# Substitutions in an antibody Fv against a carboxypeptidase regulatory-like domain-containing protein

Target, from Armatimonadota: MKYVTVRVIDSNGRPQSDVRVSLLVYQTLASGMKTPQYTSSNGEANFDLDIDQFAEISVYVKGEERISRGSVKAEYRIIV

Starting Fv, numbered sequentially along each chain: VH: QVQLLESGAELARPGASVKLSCKASGYTFTKDYIQWVRQRPGQGLEWIGAIDPKNGNTRYSQKFKGKATLTADTSSSTASMQLSSLASEDSAVYYCAREVDGNFYWGQGTSVTVSS VL: DIQMTQSPSSLSASLGGKVTITCKANQDIKKILAWYQHKPGKGPRLLIYYASSLESGISSRFSGSGSGRDYSFSISNLEPEDAATYYCLQDLMEPITFGGGTKLEIK

The two are predicted to dock like this:
């Protein structure tokens, strides 16, 4: 089980709430989207991923790719 | 076995309101969003909105803001949609669906008929 | 908003045959598209997700493909129970949108 936090902030560092965040998971047996999460008042969207050790992800914010396919990190910081 | 059981058919007059229910079983109700979709006679599917049962947060299609109100009752594992100010164009089958990994798992639908 | 153009709107095919249905999006939807089967009196049933992945318990006679804006769905070795209306759904962004549907009749 991997835990991923996506933080969404504005250019002034203010957290952005109610922002739709999607992770697209790339792995051998079942690539696909994880259920979109919406950021809390602290600007965070949290994912509990049941994925293999070599899985990769991309991060979408409001339907736009913000992090291209790559290794899974515990935290991503996205400025909107 | 996961199941969404939707309430029975509704007959309403123009201007009235109805409340449709969607009772979940076989999974943790607060884990997954509940989506609502309608299908008017001879038409395709239209997304109405969604609710997160964990916290009650809702999102609506612009078309249905002011028409639909979504709620969830965790004690009874039931999501509900109230449709207000009914008109003949609101006659449709209304579906609830559980969303898992971006995929919808649907109830059987509730028919609403608005007679003029 | 993302618009999904599904074609054909209806078709008729023989038992044992093969049909192909298409959905075209007005922008790249990154394979975040699913195919559903809908029969009267029932809720739609998920067949294919992420453009080409077969849902658990669904026959391999159903398949999907595509990327970008252009997606296809096929049913091989048609059976009588395949008579239904088929829809694509995109979930990349809100509002969630559907193709207009394809009504399949089996002769």
């Amino acid at each position: 089980m991997k835990y991923v936090t996506v933080r969404v902030i504005d250019s002034n560092g203010r957290p952005q709430s109610d922002v739709r965040v999607s992770l697209l998971v790339y792995q051998t047996l079942a690539s696909g989207m994880k259920t979109p999460q919406y950021t809390s008042s602290n600007g965070e969207a949290n994912f509990d991923l049941d994925i293999d050790q070599f899985a990769e992800i991309s991060v979408y914010v409001k339907g736009e790719e913000r992090i291209s396919r790559g290794s899974v990190k515990a935290e991503y910081r996205i400025i909107v | 076995q996961v199941q969404l059981l939707e309430s029975g058919a509704e007959l309403a007059r123009p201007g009235a309101s109805v409340k449709l229910s969607c009772k979940a079983s076989g999974y943790t109700f607060t884990k997954d969003y509940i989506q609502w979709v309608r299908q008017r006679p001879g038409q395709g599917l239209e997304w109405i909105g969604a609710i997160d049962p964990k916290n009650g947060n809702t999102r609506y299609s612009q078309k249905f803001k002011g028409k639909a109100t979504l709620t969830a009752d965790t004690s009874s594992s039931t999501a509900s949609m109230q449709l207000s100010s009914l008109a003949s164009e609101d006659s449709a089958v209304y579906y609830c669906a559980r969303e898992v990994d971006g995929n919808f798992y649907w109830g059987q639908g509730t028919s609403v008929t608005v007679s003029s | 908003d993302i618009q999904m153009t599904q074609s054909p709107s209806s078709l008729s095919a023989s038992l044992g045959g093969k049909v192909t249905i298409t959905c075209k999006a007005n922008q790249d939807i990154k394979k975040i598209l699913a195919w559903y089967q809908h029969k009267p009196g029932k809720g739609p049933r998920l067949l294919i997700y992420y453009a080409s992945s077969l849902e658990s318990g669904i026959s391999s006679r159903f398949s999907g493909s595509g990327s970008g804006r252009d997606y296809s769905f096929s049913i091989s070795n048609l059976e009588p129970e395949d008579a239904a209306t088929y829809y694509c759904l995109q979930d990349l962004m809100e509002p969630i949108t559907f193709g207009g549907g394809t009504k399949l009749e089996i002769k």

All structures and binding outcomes here are computed predictions, not experimental measurements.

## VH Asp101 to Tyr and VL Ser53 to His

With VH Asp101 to Tyr and VL Ser53 to His, predicted binding was much weaker. Asp101, in CDR-H3, had formed a salt bridge with target Lys34 and hydrogen bonds with the Thr35 backbone, while Ser53, in CDR-L2, only grazed target Ser31. The variant could not be placed reliably. Losing the charge is a plausible cause, but the substitutions were not separated.

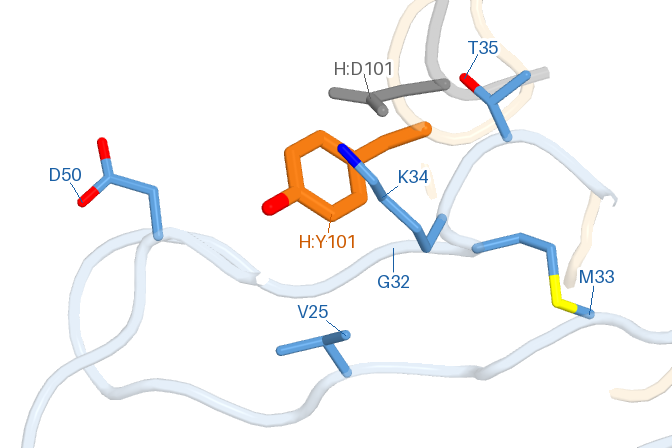
VH Asp101 (gray) to Tyr (orange), with target residues including Met33, Lys34 and Thr35 in blue. In every panel, a dashed line is a polar contact in that particular model; the text follows the consensus of the predictions, so the two can differ.

## VH Tyr33 to Trp

VH Tyr33 to Trp was predicted to weaken binding. In CDR-H1, the tyrosine had rested against target Thr35 and Tyr38 and hydrogen-bonded to the Pro36 backbone. Tryptophan kept only the Tyr38 contact, suggesting that a larger ring could not replace the well-placed hydroxyl.

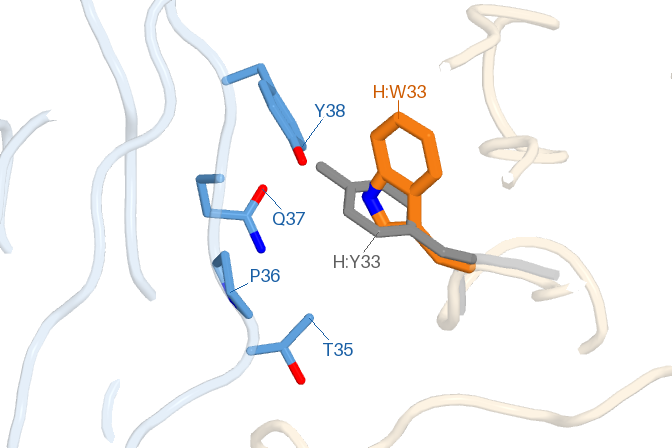
VH Tyr33 to Trp beside target Thr35, Pro36 and Tyr38.

## VL Tyr50 to Leu

VL Tyr50 to Leu underperformed badly in silico. This CDR-L2 tyrosine had covered target Leu24 and the loop residues Ser31 and Gly32. Leucine gave no dependable model of the complex, perhaps because a flat ring suits that stretch of small residues better than a branched chain.

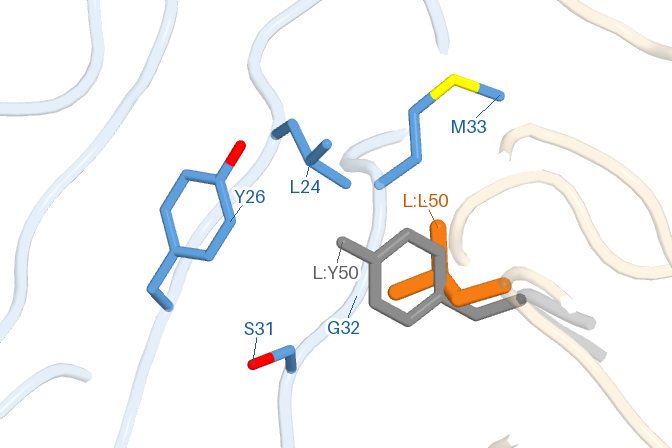
VL Tyr50 to Leu near target Leu24, Ser31 and Gly32.

## VH Asp101 to Arg

VH Asp101 to Arg was predicted to destabilize the complex severely. It put a long, positive side chain where aspartate had paired with target Lys34. The binding orientation became uncertain, consistent with trading an attraction for a repulsion.

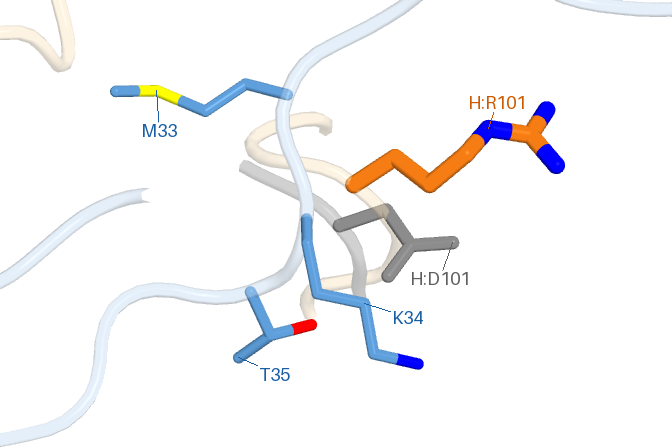
VH Asp101 to Arg beside target Met33, Lys34 and Thr35.

## VL Lys30 to Arg and VL Ile32 to Gln

The design combining VL Lys30 to Arg and VL Ile32 to Gln was predicted to bind far more weakly. These CDR-L1 residues had contacted target Tyr60 and Met33, respectively. No trustworthy arrangement emerged. A polar amide may sit poorly against methionine, though the arginine could also be responsible.

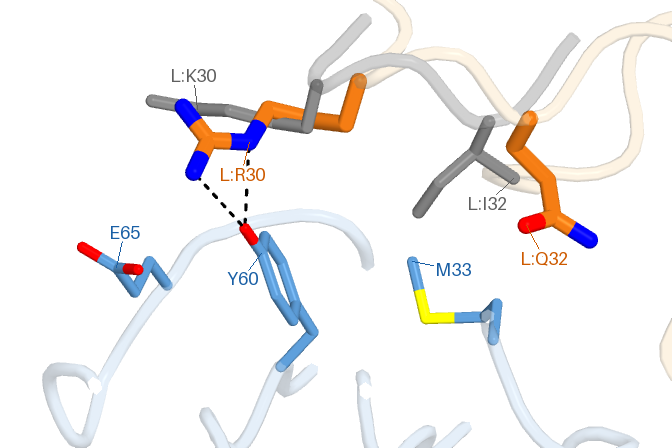
VL Lys30 to Arg and Ile32 to Gln near target Met33, Tyr60 and Glu65.

## VL Leu92 to Val

Predicted binding was far weaker after VL Leu92 to Val. The CDR-L3 leucine had lain against target Tyr60 and Gly63, with its backbone hydrogen-bonded to Arg20. The new complex could not be modelled with confidence. Valine is shorter and branches nearer the backbone, so it may have lacked the reach or disturbed the loop.

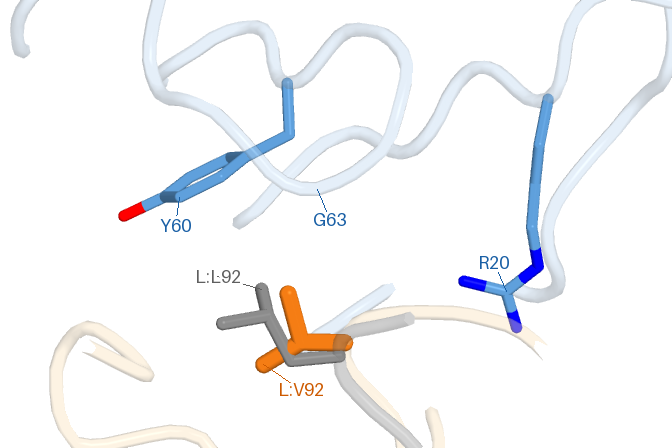
VL Leu92 to Val with target Arg20, Tyr60 and Gly63.

## VL Ile32 to Val

VL Ile32 to Val underperformed in silico. Valine kept the contact with target Met33 and added Leu24, but VL Leu92 lost touch with target Gly63. The smaller side chain may have shifted how the light chain sat on the target.

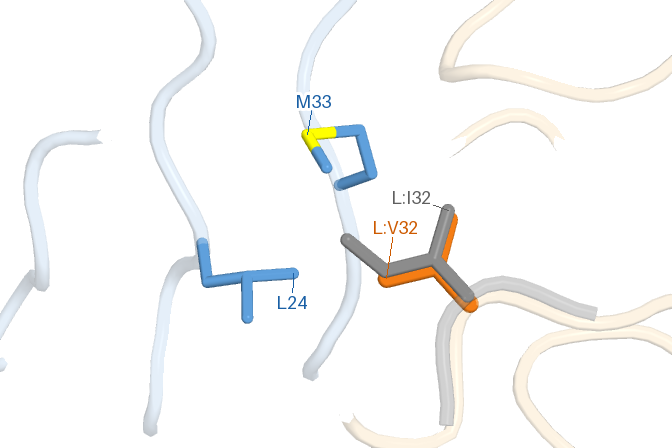
VL Ile32 to Val beside target Leu24 and Met33.

## VH Val100 to Tyr and VL Met93 to Glu

Together, VH Val100 to Tyr and VL Met93 to Glu were predicted to weaken binding. Both residues at VH 100 merely brushed target Thr35. In CDR-L3, methionine had rested on target Gly63, whereas glutamate only skimmed Arg20, Lys62 and Gly63, forming no salt bridge. VH Glu99 and Gly102 gained contacts with target Thr35, but VL Asp91 lost target Met33. Neither substitution can be singled out.

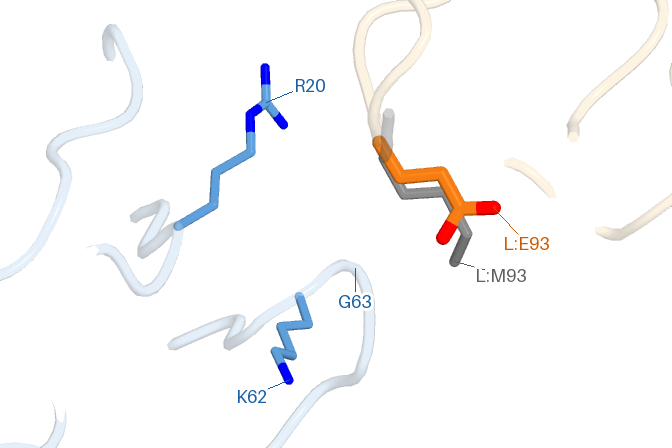
VL Met93 to Glu near target Arg20, Lys62 and Gly63.

## VL Ile32 to Phe

VL Ile32 to Phe left predicted binding about the same. The ring reached target Leu24 and Tyr60 as well as Met33, but VL Asp91 lost its salt bridge with target Arg20. The gain and loss may have cancelled, and isoleucine stayed.

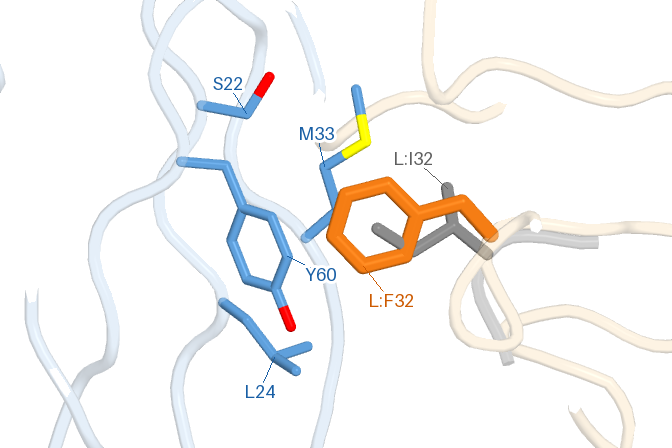
VL Ile32 to Phe among target Leu24, Met33 and Tyr60.

## VH Asp101 to Ile

VH Asp101 to Ile was predicted to weaken binding greatly. The model found no convincing fit. A hydrocarbon side chain can neither pair with target Lys34 nor hydrogen-bond to the Thr35 backbone, which probably explains the loss.

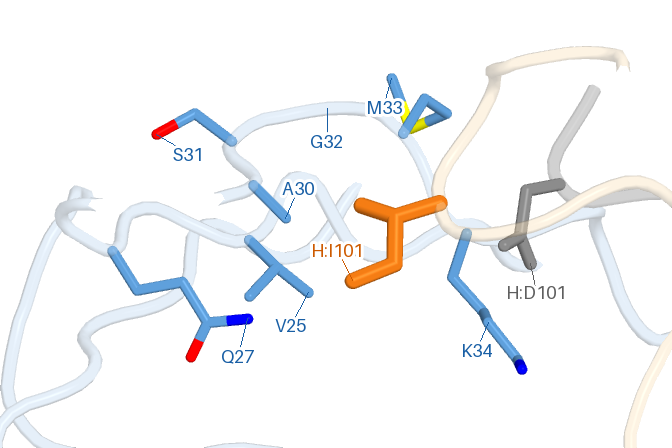
VH Asp101 to Ile near target Gly32, Met33 and Lys34.

## VH Arg59 to Ser

With VH Arg59 to Ser, the Fv was predicted to bind much more weakly. The CDR-H2 arginine had both leaned on target Tyr38 and hydrogen-bonded to it. Serine left the placement uncertain and was probably too short to cover that ring.

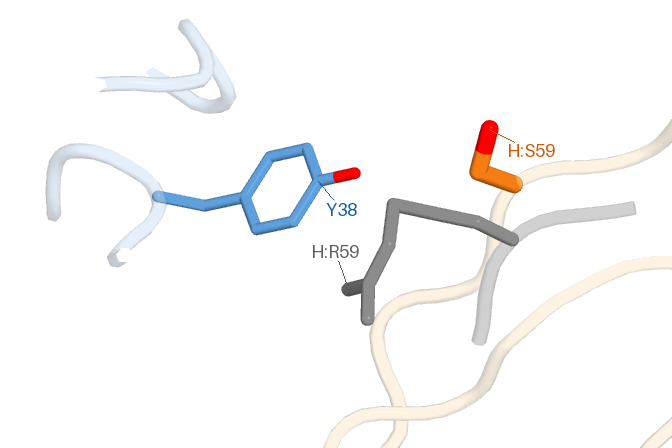
VH Arg59 to Ser beside target Tyr38.

## VH Arg59 to Tyr and VL Asp91 to Asn

With VH Arg59 to Tyr and VL Asp91 to Asn, predicted binding was stronger, and this design became the current lead. Tyr59 gave up the hydrogen bond to target Tyr38 but still lay against it and also reached Asp18. In CDR-L3, Asn91 kept its backbone bond to target Arg20, exchanged the salt bridge for a hydrogen bond and lost Met33. VH Tyr33 also lost target Thr35. These contacts do not clearly explain the gain, which belongs to the pair.

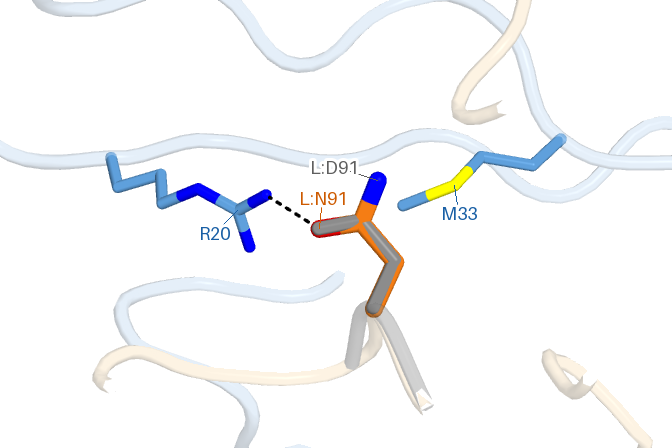
VL Asp91 to Asn with target Arg20 and Met33.

## VL Glu94 to Ser

VL Glu94 to Ser fared far worse in silico than the current lead. This CDR-L3 glutamate had touched target Arg20 and Tyr38, hydrogen-bonding to the latter. No reliable complex was modelled with serine, which probably lacked the length and charge to serve both strand residues.

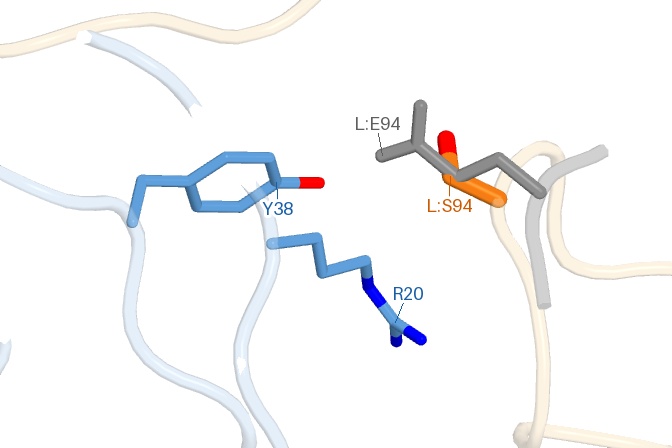
VL Glu94 to Ser near target Arg20 and Tyr38.

## VL Lys30 to His

VL Lys30 to His was predicted to bind much more tightly and became the current lead. Lysine had simply rested against target Tyr60, while histidine also hydrogen-bonded to it. Elsewhere, VH Tyr33 gained contact with target Thr35 and a bond to the Pro36 backbone, and VL Asn91 reached target Met33. A compact polar ring may have seated the whole Fv better.

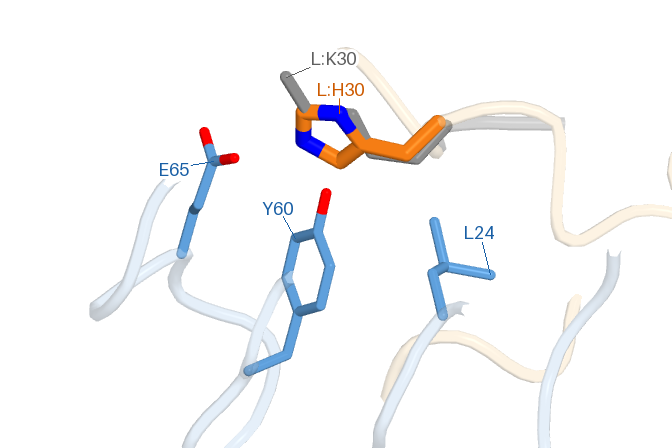
VL Lys30 to His with target Leu24, Tyr60 and Glu65.

## VH Asp101 to Gln

VH Asp101 to Gln was predicted to destabilize the complex. Glutamine kept the hydrogen bond from its own backbone to target Thr35, but lost Lys34 and the side-chain bond to the Thr35 backbone. VL Asn91 also lost target Met33. Polarity alone apparently could not replace a short, negative side chain.

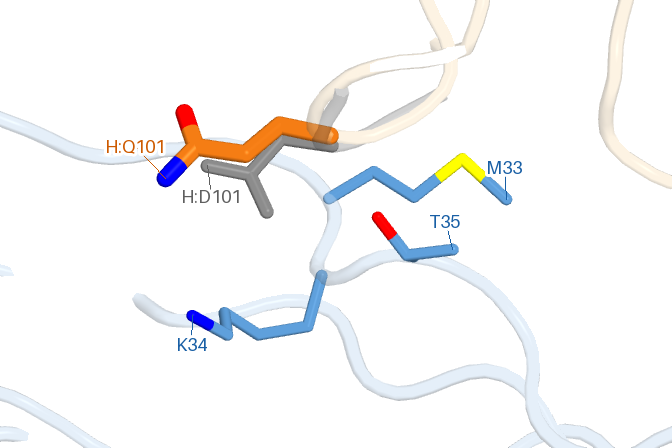
VH Asp101 to Gln beside target Met33, Lys34 and Thr35.

## VH Asp32 to Ser

VH Asp32 to Ser outperformed the current lead in silico and replaced it. Neither residue at this CDR-H1 position touched the target consistently, but VH Asp101 gained a hydrogen bond to the side chain of target Thr35. The effect was presumably indirect, perhaps from removing a negative charge that influenced CDR-H3.

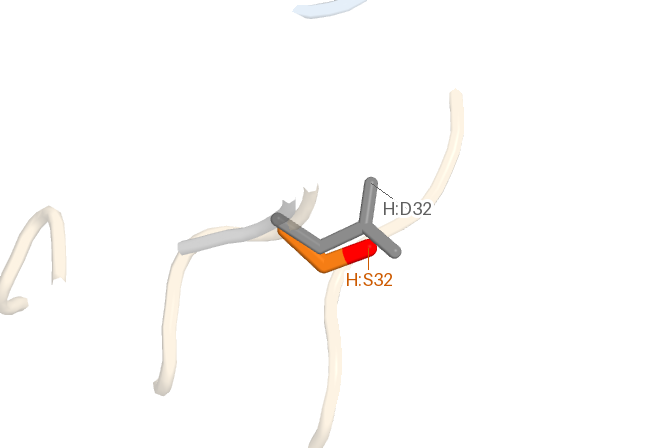
VH Asp32 to Ser, with no target residue close enough to be drawn.

## VL Tyr50 to Val

Predicted binding was weaker with VL Tyr50 to Val. Valine kept target Leu24 and Gly32 but lost Ser31. VL His30 lost its hydrogen bond to target Tyr60 and VL Met93 lost target Lys62, while His30 reached target Glu65 and VL Ile32 reached target Tyr60. As with leucine, a branched chain seemed a poor replacement for the ring.

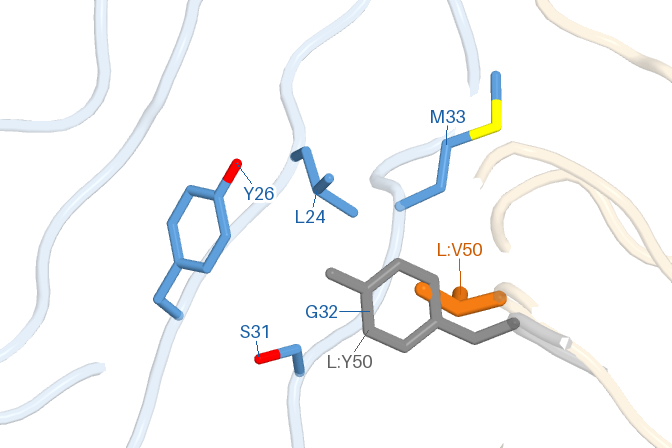
VL Tyr50 to Val near target Leu24, Ser31 and Gly32.

## The final design

The best design carried VH Asp32 to Ser, VH Arg59 to Tyr, VL Lys30 to His and VL Asp91 to Asn. It was predicted to bind much more tightly than the starting Fv, with a confidently modelled interface.

Final sequence: VH: QVQLLESGAELARPGASVKLSCKASGYTFTKSYIQWVRQRPGQGLEWIGAIDPKNGNTYYSQKFKGKATLTADTSSSTASMQLSSLASEDSAVYYCAREVDGNFYWGQGTSVTVSS VL: DIQMTQSPSSLSASLGGKVTITCKANQDIHKILAWYQHKPGKGPRLLIYYASSLESGISSRFSGSGSGRDYSFSISNLEPEDAATYYCLQNLMEPITFGGGTKLEIK

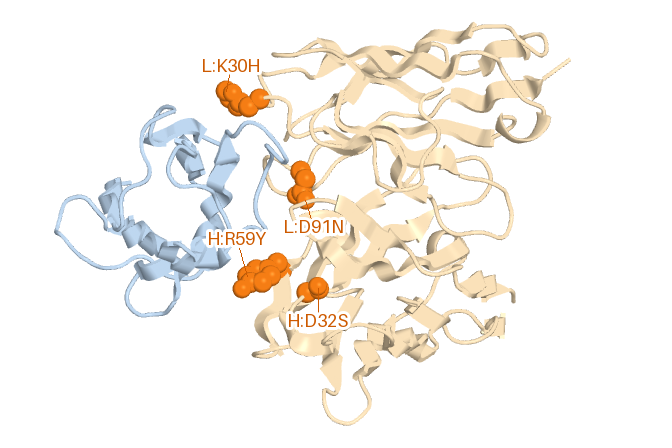
The final complex, with the target pale blue, the Fv pale orange and the substituted side chains as orange spheres.

## What the predictions favor

Along the target loop from Ser31 to Pro36, the predictions favored aspartate at VH 101 for Lys34 and Thr35, and tyrosine at VH 33 for the Pro36 backbone. They also favored tyrosine at VL 50, spanning target Leu24, Ser31 and Gly32, and isoleucine or phenylalanine at VL 32 against target Met33.

On the strands, target Tyr38 and Arg20 were best served by glutamate at VL 94 and a large residue at VH 59, where tyrosine was favored together with asparagine at VL 91. Target Tyr60 suited histidine at VL 30 and leucine at VL 92. Away from direct contact, serine was preferred to aspartate at VH 32.

The predictions argued against removing or reversing the charge at VH 101, enlarging VH Tyr33 to Trp, replacing the VL Tyr50 ring with a branched chain, and shortening the side chains at VH 59 or VL 32, 92 and 94.